# Nanobody design against a DUF4359 domain-containing protein

The target is a DUF4359 domain-containing protein from an unclassified member of Spirochaetota, and the binder is a nanobody; numbering is sequential along each chain.

Target sequence: MKTVVTLAVIGAALYFTNPSMADFGKYYERKQVSASQKGKSGVLGDIVKAVAQSGADLVVKVGFKRTDMFIFSLYTLGPASKPAERYIGLAKFIFVQAK

Starting binder sequence: QVQLVESVGGLVQPGDSLRLSCAASGPYFGLYDMAWFRQVPGKEREFVSHIKFNGRTNYADSVEGRFTISRDSAKRTVYLQMNTLAPEDTAAYYCAAIPPLIPDTEDPEYYESWGQGTLVTVSS

A model of the two together, with the target as the first chain:
Amino acid sequence: MKTVVTLAVIGAALYFTNPSMADFGKYYERKQVSASQKGKSGVLGDIVKAVAQSGADLVVKVGFKRTDMFIFSLYTLGPASKPAERYIGLAKFIFVQAK
Amino acid sequence: QVQLVESVGGLVQPGDSLRLSCAASGPYFGLYDMAWFRQVPGKEREFVSHIKFNGRTNYADSVEGRFTISRDSAKRTVYLQMNTLAPEDTAAYYCAAIPPLIPDTEDPEYYESWGQGTLVTVSS
């Protein structure tokens, strides 16, 4: 009984903190800026940073597809069969690159 | 999401020029990268050229110097100017679109949207 209530509370907390596309966009922008400063993204990182001042959410929204899994979300770039990048997001601000 | 329609191709002589256009409809066209591919019957689709949303272009080695890709965001149109055409350029030409943020790729699988294709024939 107590275990079921605890799991239900945890599940509700994760459901209400499931990250949005905007939450992912902020994470992704920080990741790309960091990679650009280390020279890993080059020109692409600079372009993403410049667009971030005027429409970062839009570029990420058009590029990535968010799939709502209720207590977590997936963010996929490219076709589902052969993604270029894929991320798992949960608890508002935890993102892990899966592909 | 982006829908693409190529112009009518044509039959031309070696050395001639031809310009293809691709009209795009749908939201956020200005953020997509656009490309041209071509296919000879019995062969796989071959990358021809792409133009990124920021205007940066790239060309296959076989067409560099002869073909020019361009875009007009106001008209929502992508162009392929084909100069000095040769019989080996005979193919069905396809306009394609890919979402932003995907690294440069010649792999057709990454292209989300495709036109119907248009035939260009260069007589021998």

Every structure and outcome below is computed: a model's view of the interface, not a lab result.

## Step 1: Y110Q

The first mutation replaced the tyrosine at binder position 110, in CDR3, with glutamine. In the parent sequence, Y110 lay against P79, K82 and A84 of the target, and its side chain hydrogen-bonded to the backbone of K82.

As a variant of the parent sequence, Y110Q was predicted to be a far weaker binder of the target, so it was not kept. The model could not place the complex with confidence, and no contacts can be read for Q110. A likely reason is that glutamine is polar but has no aromatic ring to cover the surface that Y110 had covered.

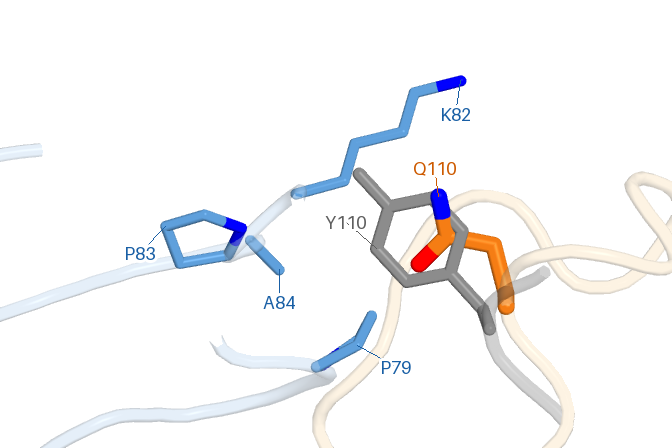
Close-up of Y110Q laid onto the earlier design's pose, with the old side chain in gray, the new one in orange and target residues P79, K82, P83 and A84 in blue. Dashes in these pictures mark polar contacts in a single prediction; the description keeps to bonds found in a majority of the models.

## Step 2: Y110N

The same CDR3 position was changed again, this time to asparagine. The starting point was unchanged: Y110 against P79, K82 and A84, with its hydrogen bond to the K82 backbone.

According to the structural model, Y110N decreased binding to the target by a wide margin, and the parent sequence was retained. Again the prediction gave no reliable placement of the binder. Asparagine is smaller still than glutamine and just as polar, so the loss of the aromatic ring probably mattered here too.

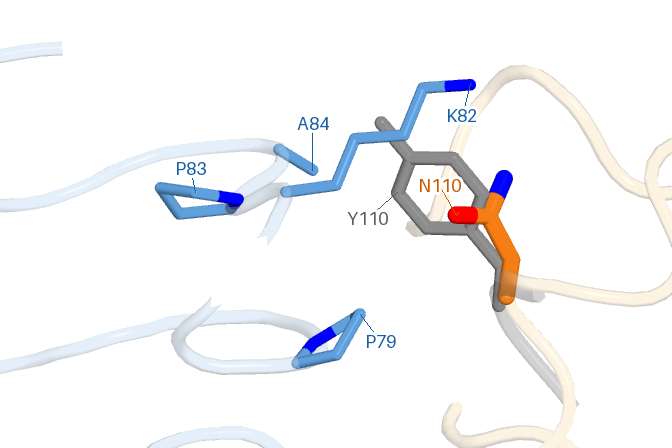
Close-up of Y110N laid onto the earlier design's pose, with target residues P79, K82, P83 and A84.

## Step 3: D107G

Position 107 is also in CDR3. Its aspartate formed a salt bridge with target residue K82, and the mutation to glycine removed the side chain altogether.

D107G was predicted to leave the hold of the binder on the target much looser than in the parent sequence, and it was discarded. No trustworthy pose came out of the prediction. Glycine carries no charge to pair with the positive K82, which probably explains at least part of the drop.

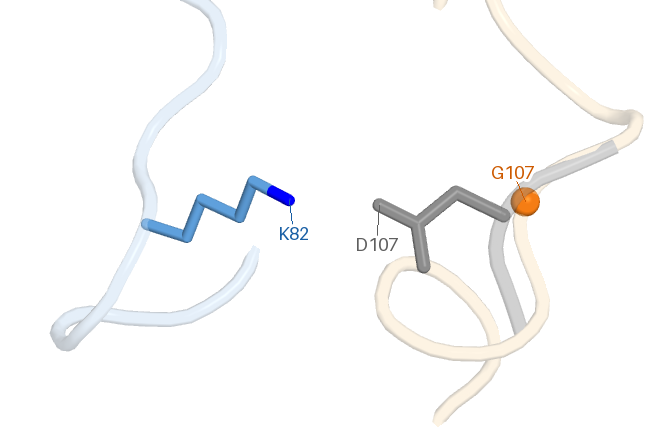
Close-up of D107G laid onto the earlier design's pose, with target residue K82.

## Step 4: Y110W

Here Y110 was exchanged for tryptophan, a larger aromatic residue. The tyrosine being replaced touched P79, K82 and A84 on the target and hydrogen-bonded to the K82 backbone.

Against the target, Y110W made for a worse binder by the model's estimate, though the drop was smaller than with glutamine or asparagine. The parent sequence carried on. The model did place this variant: W110 touched G78, P79, K82, P83 and A84, a wider set than before, but the hydrogen bond was gone. The extra contacts did not translate into a better prediction, perhaps because the bulkier ring system fit this spot less well.

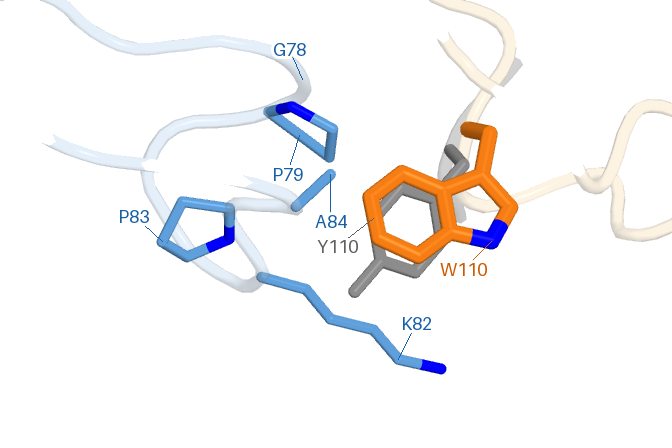
Close-up of Y110W, with target residues G78, P79, K82, P83 and A84.

## Step 5: Y110E

Glutamate was the next residue at position 110, putting a negative charge where Y110 had rested on P79, K82 and A84. On paper, that charge could have paired with the positive K82.

Judged against the parent sequence, Y110E was expected to confer strongly diminished binding to the target, and it was dropped. The model settled on no dependable arrangement, so whether E110 ever met K82 cannot be said. An opposite charge near the lysine was evidently not enough in the model, probably because the aromatic surface was lost.

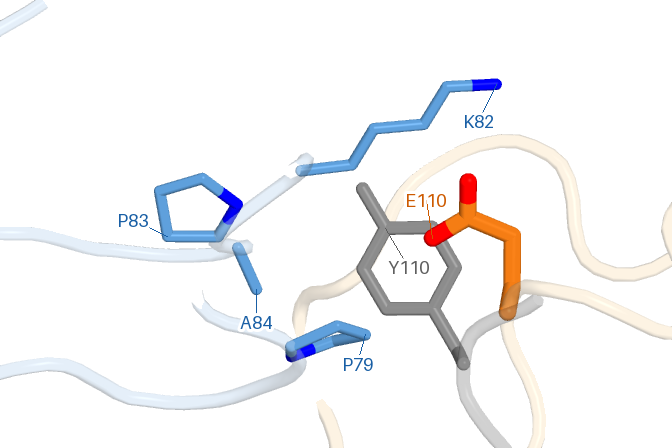
Close-up of Y110E, with target residues P79, K82, P83 and A84.

## Step 6: L101I

L101 sits in CDR3 and reached into a greasy patch of the target, touching Y28, V59, F64 and L77. Isoleucine has the same number of atoms and is just as hydrophobic, but it branches closer to the backbone.

The effect of L101I on target engagement was predicted to be a reduction relative to the parent sequence, a plain one rather than a large one. The leucine stayed. I101 kept F64 and L77 and gained G63, but lost the target's Y28 and V59. Nearby, P100 let go of V62 and G63, and Y110 let go of A84. Since size and polarity barely changed, the different shape of the side chain is the likeliest cause.

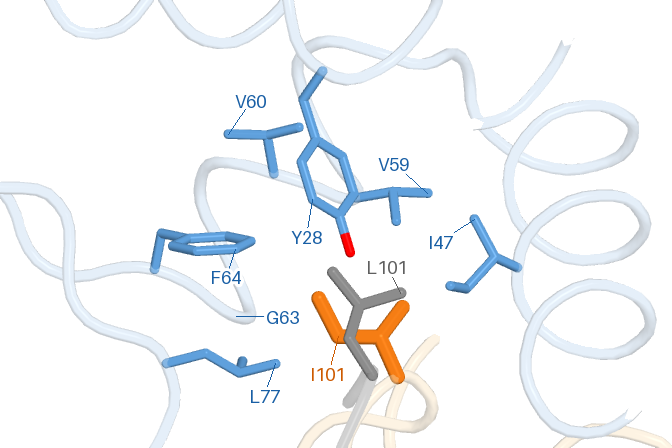
Close-up of L101I, with target residues Y28, I47, V59, V60, G63, F64 and L77.

## Step 7: L101P

Proline was then tried in place of L101, which still contacted Y28, V59, F64 and L77 of the target.

As a variant of the parent sequence, L101P was modelled as a far weaker binder of the target and went no further. The complex could not be positioned with any confidence. Proline is hydrophobic, but it is smaller than leucine and its ring stiffens the chain; either property could have upset this part of CDR3.

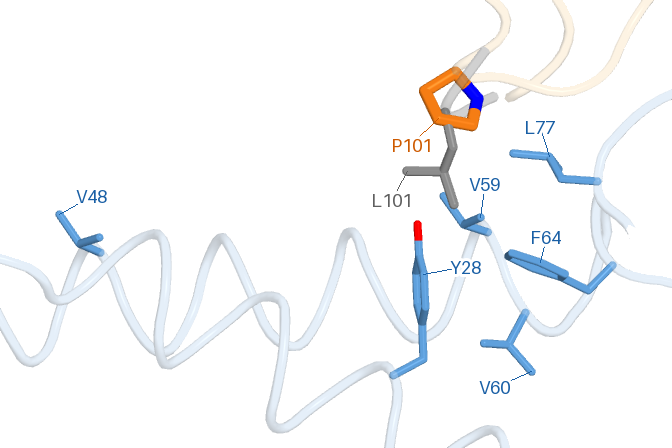
Close-up of L101P, with target residues Y28, V48, V59, V60, F64 and L77.

## Step 8: F53D

This mutation moved to CDR2, where F53 lay against I47 of the target. Aspartate replaced a large aromatic side chain with a short, charged one.

According to the structural model, F53D decreased binding to the target greatly, and F53 was kept. The binder was left without a convincing pose. A negative charge is a poor companion for the hydrophobic I47, which offers a simple explanation.

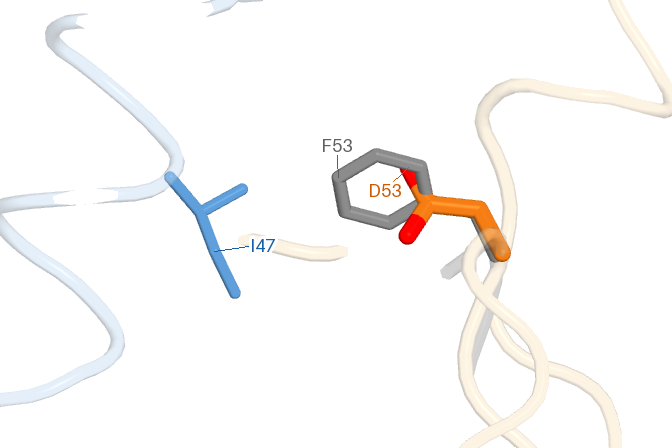
Close-up of F53D laid onto the earlier design's pose, with target residue I47.

## Step 9: I102W

I102, next to L101 in CDR3, touched only L77 of the target. Tryptophan brought a much larger aromatic surface to the same place.

I102W was predicted to leave the hold of the binder on the target about as it was in the parent sequence, so it was not carried forward. W102 touched G63, L77, G78 and P79 and hydrogen-bonded to the backbone of G63, while P103 of the binder picked up A84. In exchange, L101 lost the target's Y28 and Y110 lost A84. The gains and losses may roughly have cancelled out.

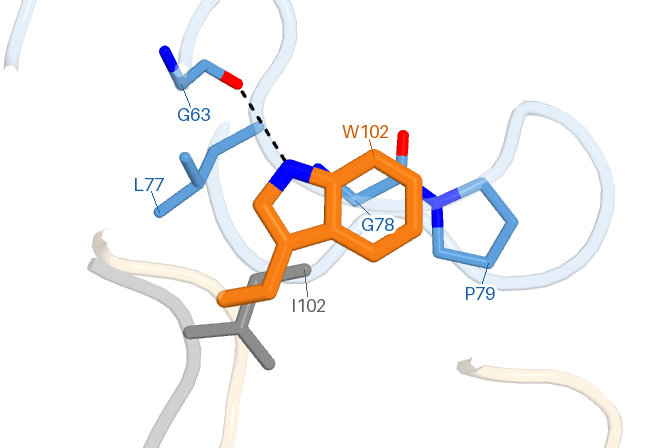
Close-up of I102W, with target residues G63, L77, G78 and P79.

## Step 10: L101Y

Back at position 101, leucine was changed to tyrosine, which is larger, aromatic and partly polar. The leucine's partners were Y28, V59, F64 and L77 on the target.

Against the target, L101Y made for a much worse binder in the prediction, and the parent sequence stood. No confident binding arrangement emerged. Tyrosine may simply be too big, or its hydroxyl too polar, for the hydrophobic surroundings that L101 occupied.

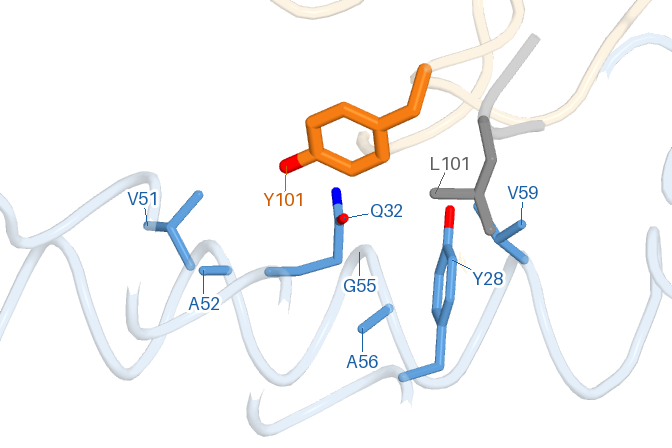
Close-up of L101Y, with target residues Y28, Q32, V51, A52, G55, A56 and V59.

## Step 11: P100V

P100 in CDR3 rested on V59, V62 and G63 of the target. Valine is similar in size and also hydrophobic, but it lacks proline's rigid ring.

Judged against the parent sequence, P100V was predicted to confer improved binding to the target. It was carried forward, and every later mutation was made on top of it. V100 itself had only marginal contact with I47, so its own touch on the target shrank. The gains were elsewhere: P99 met G63, E109 met P79, and E112 formed a salt bridge with K65. That new pairing of opposite charges is a plausible source of the improvement, perhaps allowed by a less rigid loop.

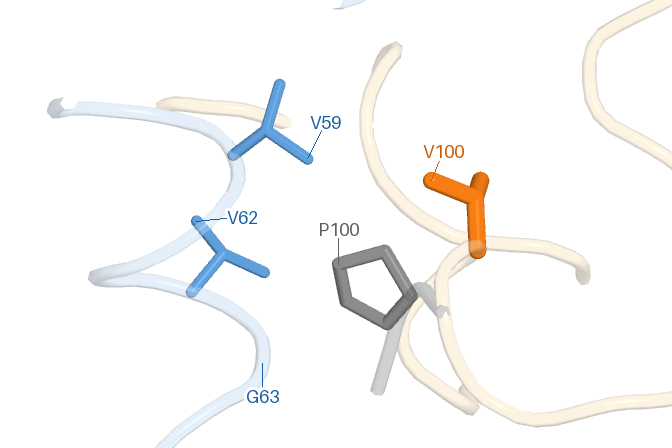
Close-up of P100V, with target residues V59, V62 and G63.

## Step 12: Y28D

The binder's own Y28, in CDR1, lay against L58 and V62 of the target. The mutation put a short, negatively charged aspartate there.

The effect of Y28D on target engagement was a predicted reduction relative to the parent sequence, and the tyrosine was restored. The whole pose shifted. D28 now sat by K61, and L31 moved to K61 as well, giving up L58, V59 and V62. L101 gained V62 and I102 gained A84, without making up the difference. Aspartate cannot replace an aromatic ring on hydrophobic residues, which probably explains the shift toward the lysine.

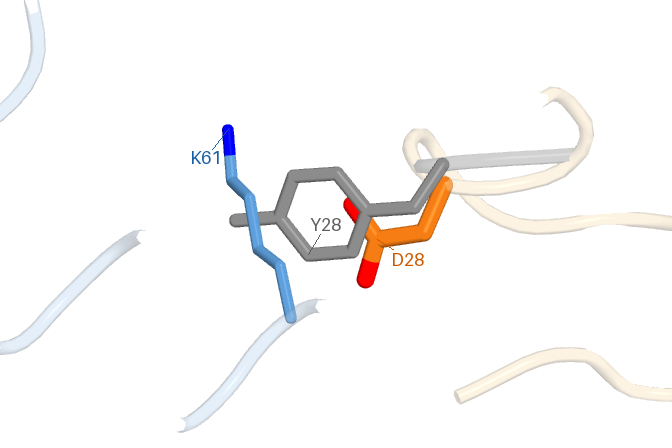
Close-up of Y28D, with the old binder laid onto the new pose and target residue K61 shown.

## Step 13: Y110F

Position 110 was revisited in the new parent sequence, where Y110 touched P79 and K82 and still hydrogen-bonded to the K82 backbone. Phenylalanine keeps the ring but lacks the hydroxyl.

As a variant of the parent sequence, Y110F was predicted to be about as effective a binder of the target, and the tyrosine remained. F110 kept both P79 and K82 and lost only the hydrogen bond. This suggests that the ring counted for more than the hydroxyl at this position.

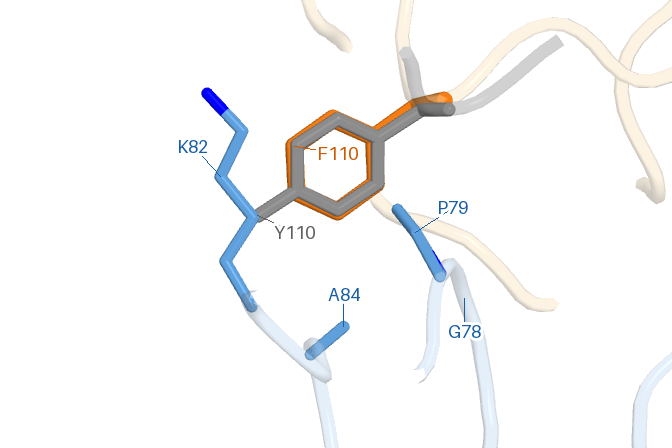
Close-up of Y110F, with target residues G78, P79, K82 and A84.

## Step 14: Y110R

Arginine came next at position 110, replacing the ring on P79 and K82 with a long, positively charged side chain.

According to the structural model, Y110R decreased binding to the target sharply, and it was rejected. The prediction offered no pose worth reading. Arginine lacks the aromatic ring and has the same charge as K82, so repulsion may have added to the loss.

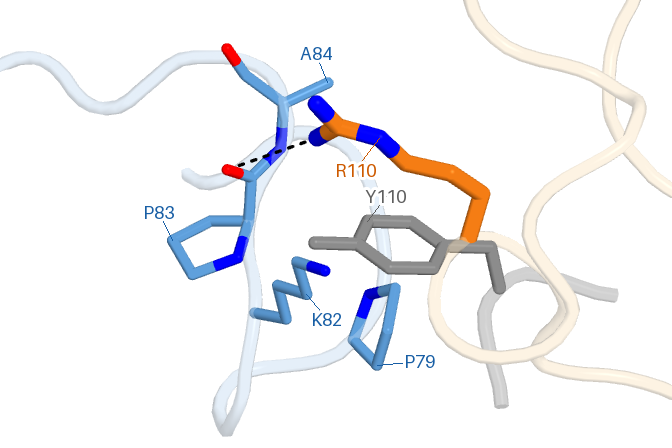
Close-up of Y110R, with target residues P79, K82, P83 and A84.

## Step 15: Y110A

Alanine cut the side chain at position 110 down to a single methyl group, removing what had touched P79 and K82 and hydrogen-bonded to the K82 backbone.

Y110A was predicted to leave the hold of the binder on the target far looser than in the parent sequence, which therefore continued unchanged. The binder's position on the target was again uncertain. Alanine is hydrophobic but small, so it probably left most of the tyrosine's surface uncovered.

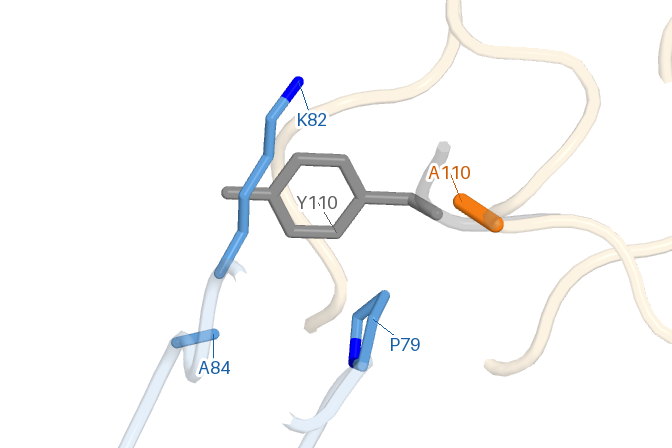
Close-up of Y110A, with target residues P79, K82 and A84.

## Step 16: L101Y, with V100 in place

This was the mutation from step 10, now tested beside V100. L101 still contacted Y28, V59, F64 and L77 of the target.

Against the target, L101Y again made for a much worse binder in the model's view, and L101 was kept. As before, no firm pose was found. The neighboring change from proline to valine had not made room for tyrosine, whose size or polarity remains the probable obstacle.

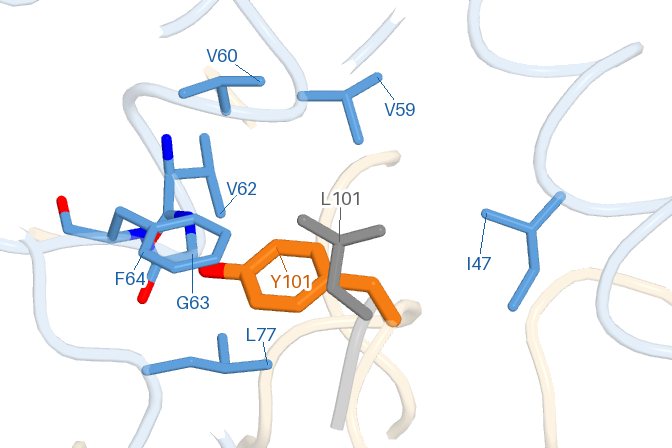
Close-up of L101Y laid onto the earlier design's pose, with target residues I47, V59, V60, V62, G63, F64 and L77.

## Step 17: P99G

P99 in CDR3 touched V62 and G63 of the target. Glycine removed its ring and made the chain more flexible.

Judged against the parent sequence, P99G was expected to confer severely diminished binding to the target, and it was not adopted. G99 had no lasting contact with the target, and the salt bridge between E112 and K65 disappeared too. Glycine has no side chain to cover V62, and the added flexibility may have disturbed the rest of the loop.

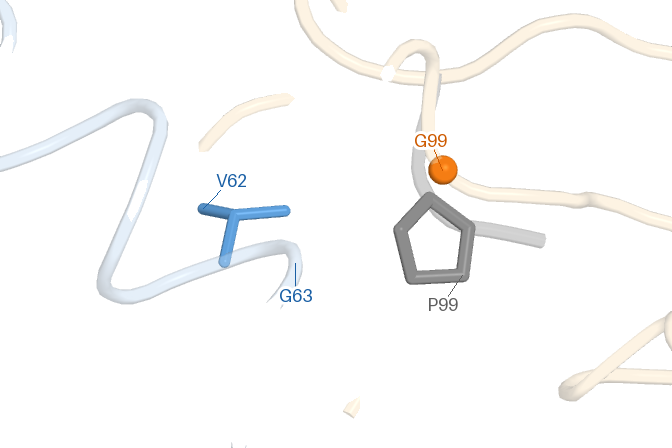
Close-up of P99G, with target residues V62 and G63.

## Step 18: G30D

G30 in CDR1 had no steady contact with the target. Aspartate added a small, negatively charged side chain at this position.

The effect of G30D on target engagement was a predicted improvement relative to the parent sequence, and the mutation was kept. The contacts do not explain why: D30 only grazed V51, and L31 lost V59.

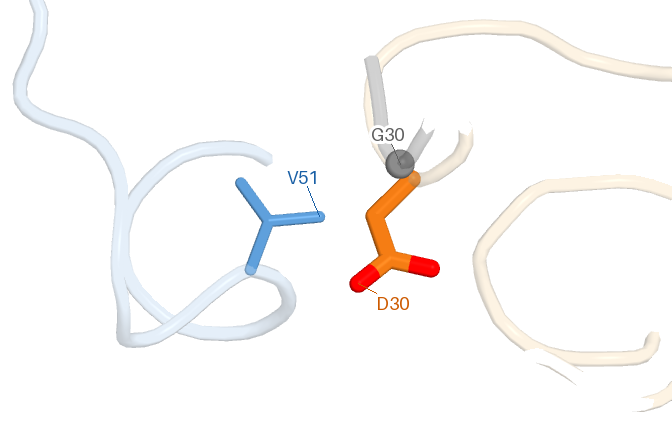
Close-up of G30D, with target residue V51.

## The final design

The best design overall was the one from step 18, which carries P100V and G30D. It was predicted to bind far more strongly than the starting sequence, with moderate confidence in its interface.

Final binder sequence: QVQLVESVGGLVQPGDSLRLSCAASGPYFDLYDMAWFRQVPGKEREFVSHIKFNGRTNYADSVEGRFTISRDSAKRTVYLQMNTLAPEDTAAYYCAAIPVLIPDTEDPEYYESWGQGTLVTVSS

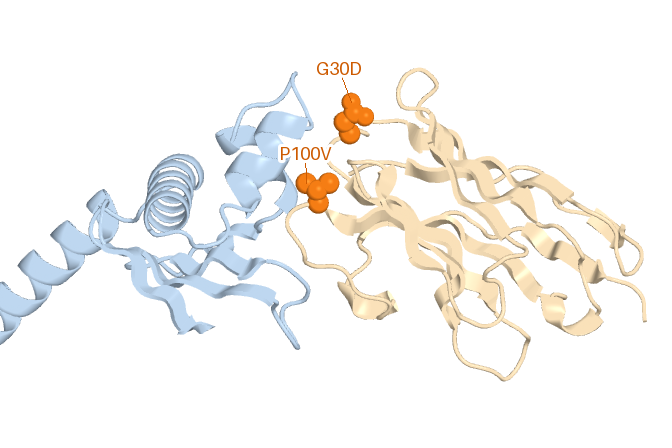
The whole final complex, with the target in pale blue, the binder in pale orange and the side chains that differ from the start as orange spheres.

## What this target wants from a binder

The predictions favor a binder that covers a hydrophobic surface and pairs acids with the lysines at its edge.

Position 110 needs an aromatic ring over P79 and K82. Tyrosine and phenylalanine were predicted to be about equal, and tryptophan was worse. Glutamine, asparagine, glutamate, arginine and alanine all cost a great deal, so polar, charged or very small side chains are best avoided there.

Position 101 favors leucine, which in the final design sits among Y28, F64 and L77 of the target. Isoleucine was worse, and proline and tyrosine were much worse, so being hydrophobic is not sufficient; shape and size seem to matter too. Position 102 is more forgiving: tryptophan gained contacts there but no predicted strength.

In CDR1 and CDR2, the predictions favor keeping aromatic Y28 against L58 and F53 against I47 and A50. Aspartate was the only replacement tried at either position, and it hurt at both. At position 99, proline covers V62 and G63, and glycine was a costly substitute.

For charge, D107 and E109 both pair with K82, and E112 pairs with K65. Only D107 was tested directly, and losing its acid was costly. The support for E112 is indirect: its salt bridge appeared with P100V and vanished with P99G, each time alongside other changes.

The two helpful mutations teach a more cautious lesson. Neither V100 nor D30 gained much contact of its own, so a residue's own contacts were a poor guide to its predicted value. The benefit of valine at 100 may come through the neighboring loop, while that of aspartate at 30 remains unexplained.